User: The target is a cupredoxin-like protein from Gammaproteobacteria: MSTRMIRIFAFAAACVAVAAQADELPAYKLTVTDAGFEPSTLEVTAGQRFRLDVTNASKAPIEFESKPLKKEKIIAAGASTTLEFQALKPGGYKFVNEFRETEKAGQGEIVAH

The starting binder is this nanobody: QVQLVETGGGLVQPGGSLRLSCTASGFISRYNYATWYRQAPGKQRELVAVIRTKSGKSNYTDSVRGRFTISRDNTKNMVYLQMNSLKPEDTAVYYCNVGDVESWGQGTQVTVSS

This is the structural model for those sequences.
């Protein structure tokens, strides 16, 4: 009954820590100001589900809208929301603030790679 | 500076309907969107619905989606809120606005009570 069995227990503790991290989905942040989306190009990992935390820091309501992602959400001035997305194929997925869609400040893109 | 007048509120039973109207003193087409907000006693004013004035495209907060319909008439400078399947949680003073104008009307009281 050797000290070698005690080393195996330390290895099992490391496995528990890895499992705890595997339960979290990646979360990305998107902030809306009067100047527009920050960032205007959001890079995400393709092939993995993810969450997007959208904060409307502007003085007006916005409508986050992406036709390719089939998402629409109104967000009051000063409010935040979390949107969930399916795993994306590599590519670009346009989104807008529908209330400013013709302005550069109302345009953005999610890029999956 | 636009003035806004809300009408059409009242007392209604759960499951009932009301149609709110908002009269603007100027052209609503000068603004990119119009909105309805509501404020329950002791709560902050919350967004309910928005409509693009030009296209008529609309969207709603989740709590009213499928029950409320916002519309507008650019010729009459009117904004409307059709409220169906009303719930006690919809009890509030309802306000309209256009664009990001900070002036508010008096609002119209909606009370949903059994």

Where do they meet?

Reply: The structures here are modeled, so every contact and binding effect is a prediction, not a measurement. Numbering runs sequentially along each chain, without an antibody scheme.

In the binder's CDR1, Y33 rests on target A60 and P61. In CDR2, V50 lies against target P61 and F99, while R52 touches F99 and forms salt bridges with target E98 and E101. Binder K57 pairs with target E65 and E98, and binder N59 hydrogen-bonds to target E63 and E72 beside I74. From the framework, L47 meets target I74 and A76, and D62 pairs with target K73. This design is the first reference.

User: Is predicted binding better after V50Y, R52I and N59D, or not?

Reply: It's worse, and the design has no reliable pose. Losing binder R52's salt bridges, placing aspartate near target E63 and E72, or crowding position 50 could each contribute.

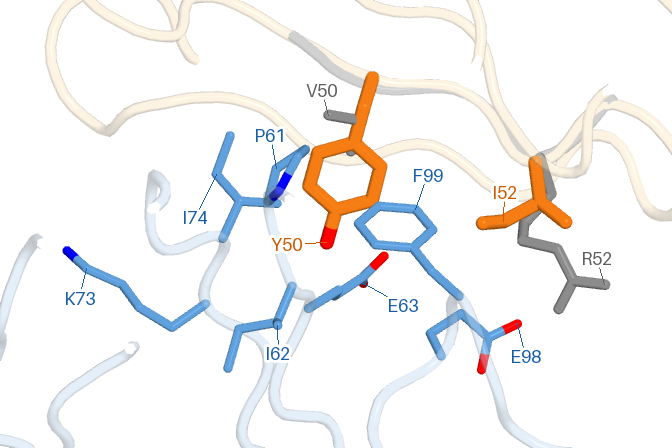
V50Y and R52I are overlaid on the earlier pose near target P61, E98 and F99, with old side chains gray, new ones orange and target residues blue. Each close-up shows one of several predicted models, with close polar atoms joined by dashes; a bond that most other predictions lack is treated as absent in the text.

User: Does K57T show enhanced affinity over the reference?

Reply: No, predicted affinity is diminished. The binder can't be placed with confidence, but a short, neutral threonine cannot keep lysine's salt bridges to target E65 and E98.

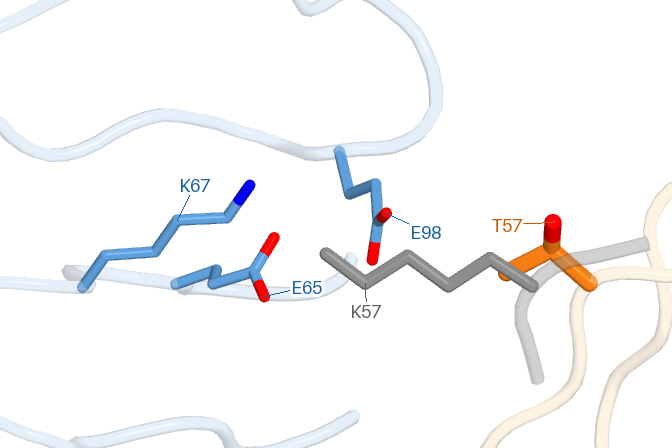
K57T is shown with target E65, K67 and E98.

User: Gain, loss or no change from T53S?

Reply: A predicted gain, making this the reference. Neither residue at this CDR2 position touches the target consistently, so the contacts don't explain it.

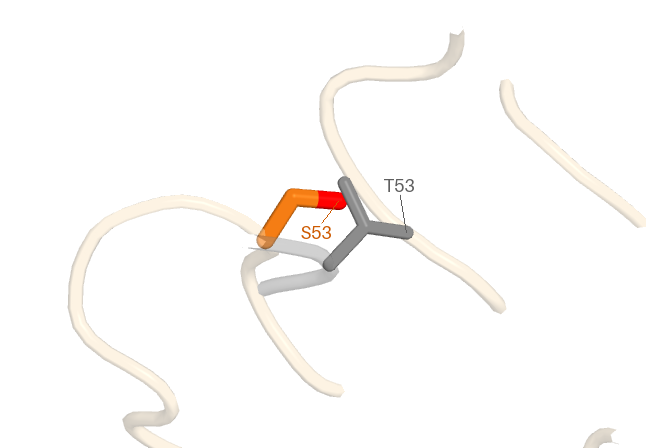
T53S is shown with the old binder overlaid on the new pose and no target residue close enough to draw.

User: Would you label A34L a gain, a loss or neutral for binding?

Reply: Neutral in the prediction, so it isn't kept. Neither side chain at this CDR1 position holds a target contact. Neighboring binder Y33 now touches target F99 and hydrogen-bonds to its backbone, without evident benefit.

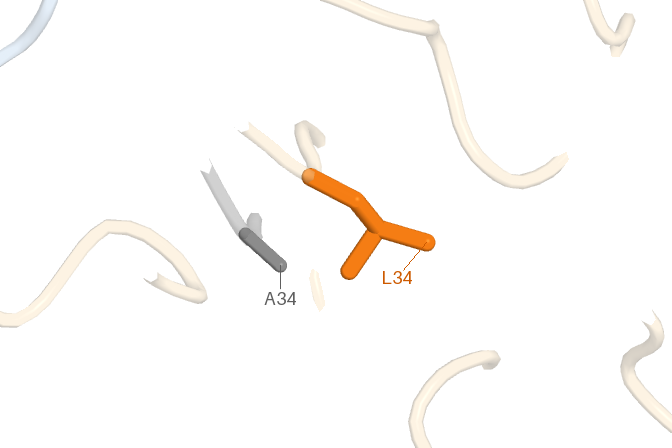
A34L is shown with no target residue close enough to draw.

User: Up, down or flat: how does K57P affect binding?

Reply: Predicted binding is sharply down, with no dependable pose. In the current reference, the lysine pairs with target E98 and E101. Proline removes that charge and may also distort CDR2 by constraining its backbone.

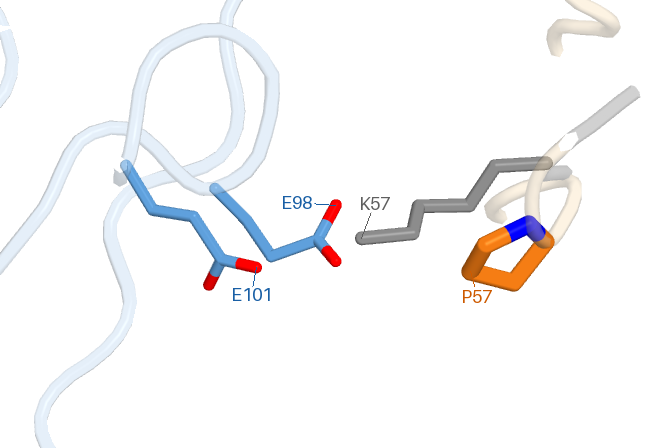
K57P is overlaid on the earlier pose beside target E98 and E101.

User: Is binding better after Y33H?

Reply: No, it's predicted to be worse. The pose is uncertain, but the smaller, more polar histidine may cover target A60 and P61 less well than tyrosine.

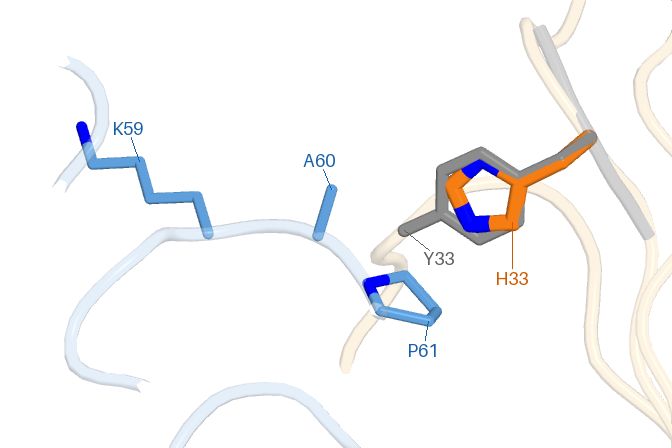
Y33H is overlaid on the earlier pose beside target K59, A60 and P61.

User: Does K57H enhance affinity over the reference?

Reply: Yes, computed affinity is enhanced, and K57H joins T53S in the reference. Salt bridges to target E98 and E101 give way to a hydrogen bond with target E63. A well-placed polar group seems to matter more here than positive charge.

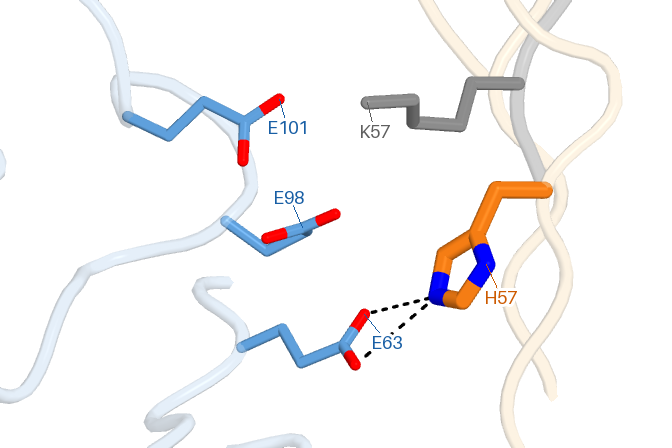
K57H is shown with target E63, E98 and E101.

User: Does N59K bring a gain, a loss or no change?

Reply: A predicted loss. Asparagine's hydrogen bonds to target E63 and E72 become salt bridges, but its contact with target I74 goes, as does binder H57's bond to E63. The longer lysine may compete with H57 for that glutamate.

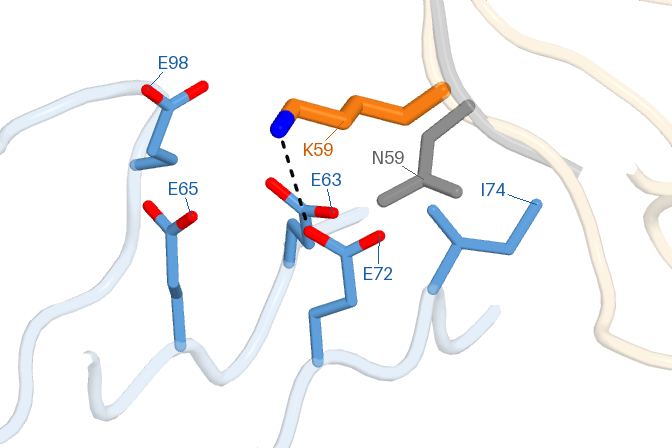
N59K is shown with target E63, E72 and I74.

User: How would you label Y33R: gain, loss or neutral?

Reply: A large predicted loss, leaving no trustworthy pose. The reference's tyrosine covers target A60, P61 and F99, a nonpolar patch that probably suits charged arginine poorly.

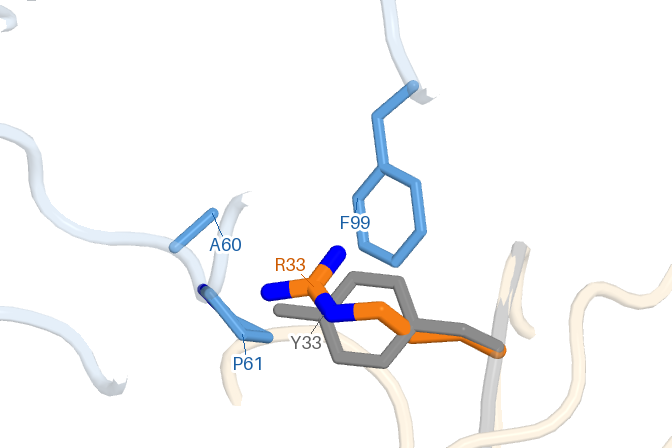
Y33R is overlaid on the earlier pose beside target A60, P61 and F99.

User: Is binding up, down or flat with Y33L, R52E and S53T?

Reply: Up, by prediction. The new reference carries Y33L, R52E and K57H, with position 53 back to threonine. Binder L33 keeps target P61 and F99 but leaves A60. Binder E52 still touches target F99 but lacks arginine's hydrogen bond to the target E98 backbone, and binder H57 gains contact with F99. No single substitution can take the credit.

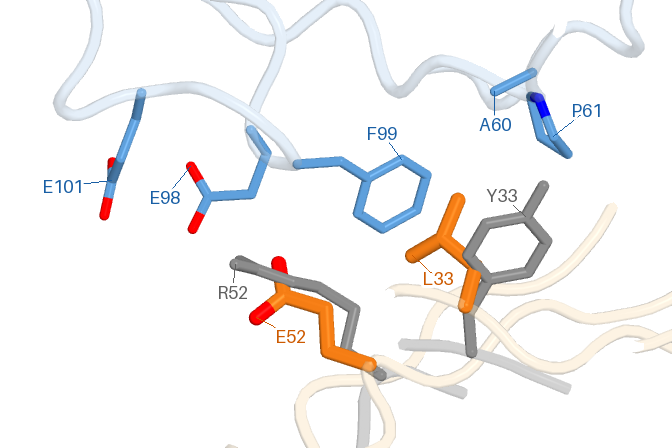
Y33L and R52E are shown with target A60, P61, E98 and F99.

User: On this reference, is binding better after N59K, or not?

Reply: It's predicted to be far worse. Lysine again trades hydrogen bonds for salt bridges with target E63 and E72, and here touches target I74 and F99. However, binder H57 loses its hold on target E63, E98 and F99, and binder E52 ends up near the like-charged target E98. The disruption apparently outweighs the new pairings.

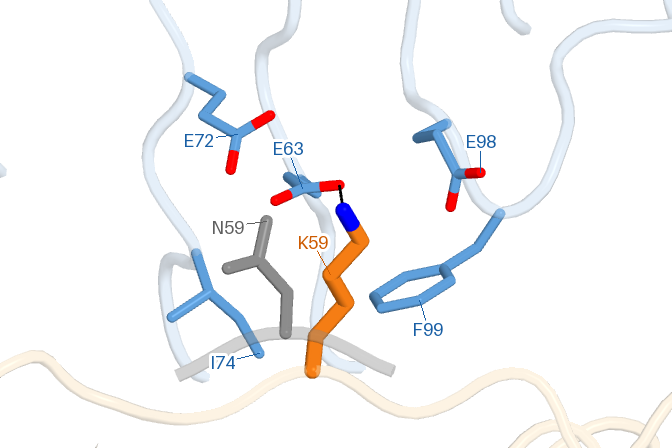
N59K is shown with target E63, E72, I74, E98 and F99.

User: Do L33F, V50Y and N59M together enhance affinity?

Reply: No, expected affinity is greatly diminished, and no clear pose emerges. Larger rings may crowd target P61 and F99, while methionine cannot reproduce asparagine's hydrogen bonds to target E63 and E72. These effects can't be separated.

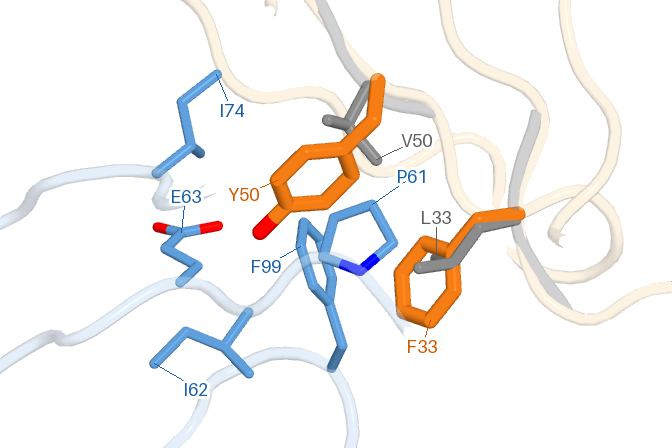
L33F and V50Y are overlaid on the earlier pose near target P61, I74 and F99.

User: Gain, loss or no change from E52M?

Reply: A large predicted gain, and this becomes the reference. Both side chains lie against target F99, but methionine probably suits the aromatic ring better and avoids a negative charge near target E98. Binder N32 also gains a hydrogen bond to the F99 backbone.

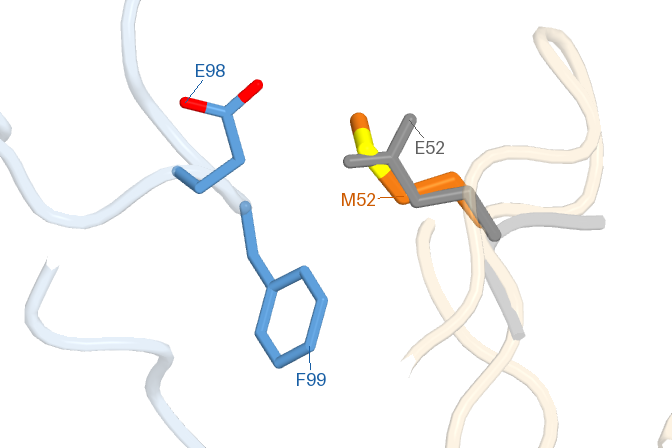
E52M is shown with target E98 and F99.

User: Label the design with L33V, H57K and N59R as gain, loss or neutral.

Reply: A large predicted loss. Binder V33 keeps target P61 and F99. Binder K57 swaps histidine's contacts for salt bridges to target E98 and E101, and binder R59 pairs with target E63 and E98, leaving E72. The pose shifts: binder D100 reaches target K59, but binder N32, D62 and R65 lose their links to target F99, K73 and E72, respectively. The new charge pairs may pull the binder out of position.

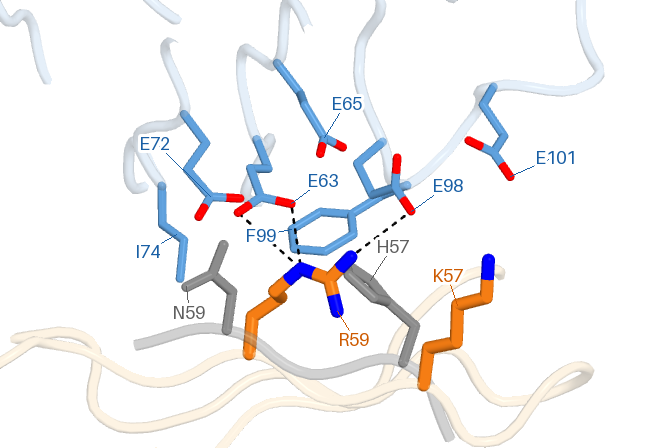
N59R and H57K are shown with target E63, E72, E98, F99 and E101.

User: Up, down or flat for M52R, H57K and V101L?

Reply: Modeled binding is far down. Binder R52 stays against target F99 and adds a salt bridge and a backbone hydrogen bond with target E98. Binder K57 pairs with target E65 and E98 but lacks histidine's contacts with E63 and F99. In CDR3, V101 only grazes target K59, and L101 makes no consistent contact. Salt bridges again seem a poor trade, though no one substitution can be blamed.

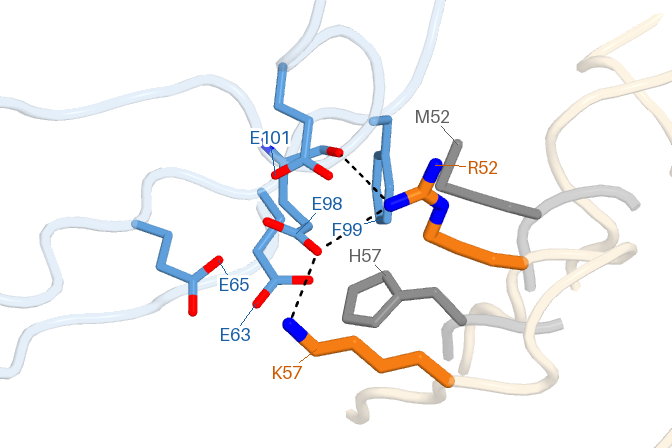
H57K and M52R are shown with target E63, E65, E98 and F99.

User: Is binding better after L33Y, or not?

Reply: It's far worse in the prediction. Tyrosine keeps target P61, touches A60 and hydrogen-bonds to the target K59 backbone, but leaves F99. Binder N32 and R65 also lose their links to target F99 and E72. The more compact leucine appears to seat this reference better.

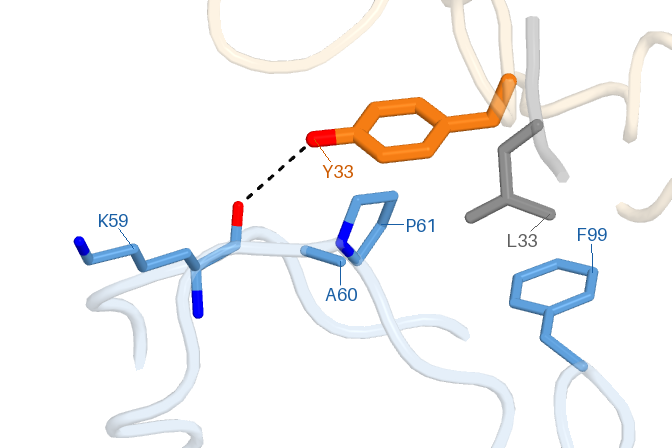
L33Y is shown with target K59, A60, P61 and F99.

User: Which design is best overall?

Reply: The one carrying Y33L, R52M and K57H, which is predicted to bind far better than the start and has a confidently modeled interface: QVQLVETGGGLVQPGGSLRLSCTASGFISRYNLATWYRQAPGKQRELVAVIMTKSGHSNYTDSVRGRFTISRDNTKNMVYLQMNSLKPEDTAVYYCNVGDVESWGQGTQVTVSS

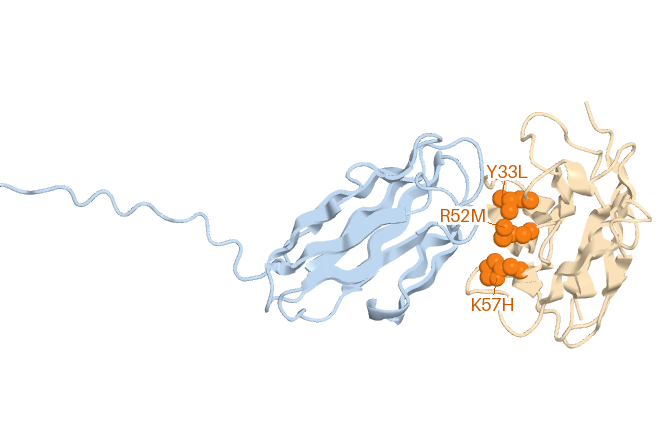
The whole final complex is shown with the target pale blue, the binder pale orange, and the Y33L, R52M and K57H side chains as orange spheres.

User: What does this target want from a binder?

Reply: The predictions favor nonpolar side chains of moderate size over target P61 and F99, supplied by binder L33, V50 and M52, with binder N32 bonding to the F99 backbone. At the adjacent acidic patch they favor hydrogen bonders: binder H57 to target E63, and binder N59 to target E63 and E72. The framework supports these, with L47 against target P61, I74 and A76, and D62 and R65 paired with target K73 and E72, though these positions are untested.

The predictions disfavor histidine or arginine at binder position 33, and tyrosine there in the final setting, along with threonine or proline at 57 and lysine at 59. Tyrosine at 50 is suspect, but appears only alongside other substitutions. Above all, avoid adding positive charge simply because the site is acidic: designs that gain salt bridges while losing neighboring packing and hydrogen bonds are repeatedly predicted to bind worse.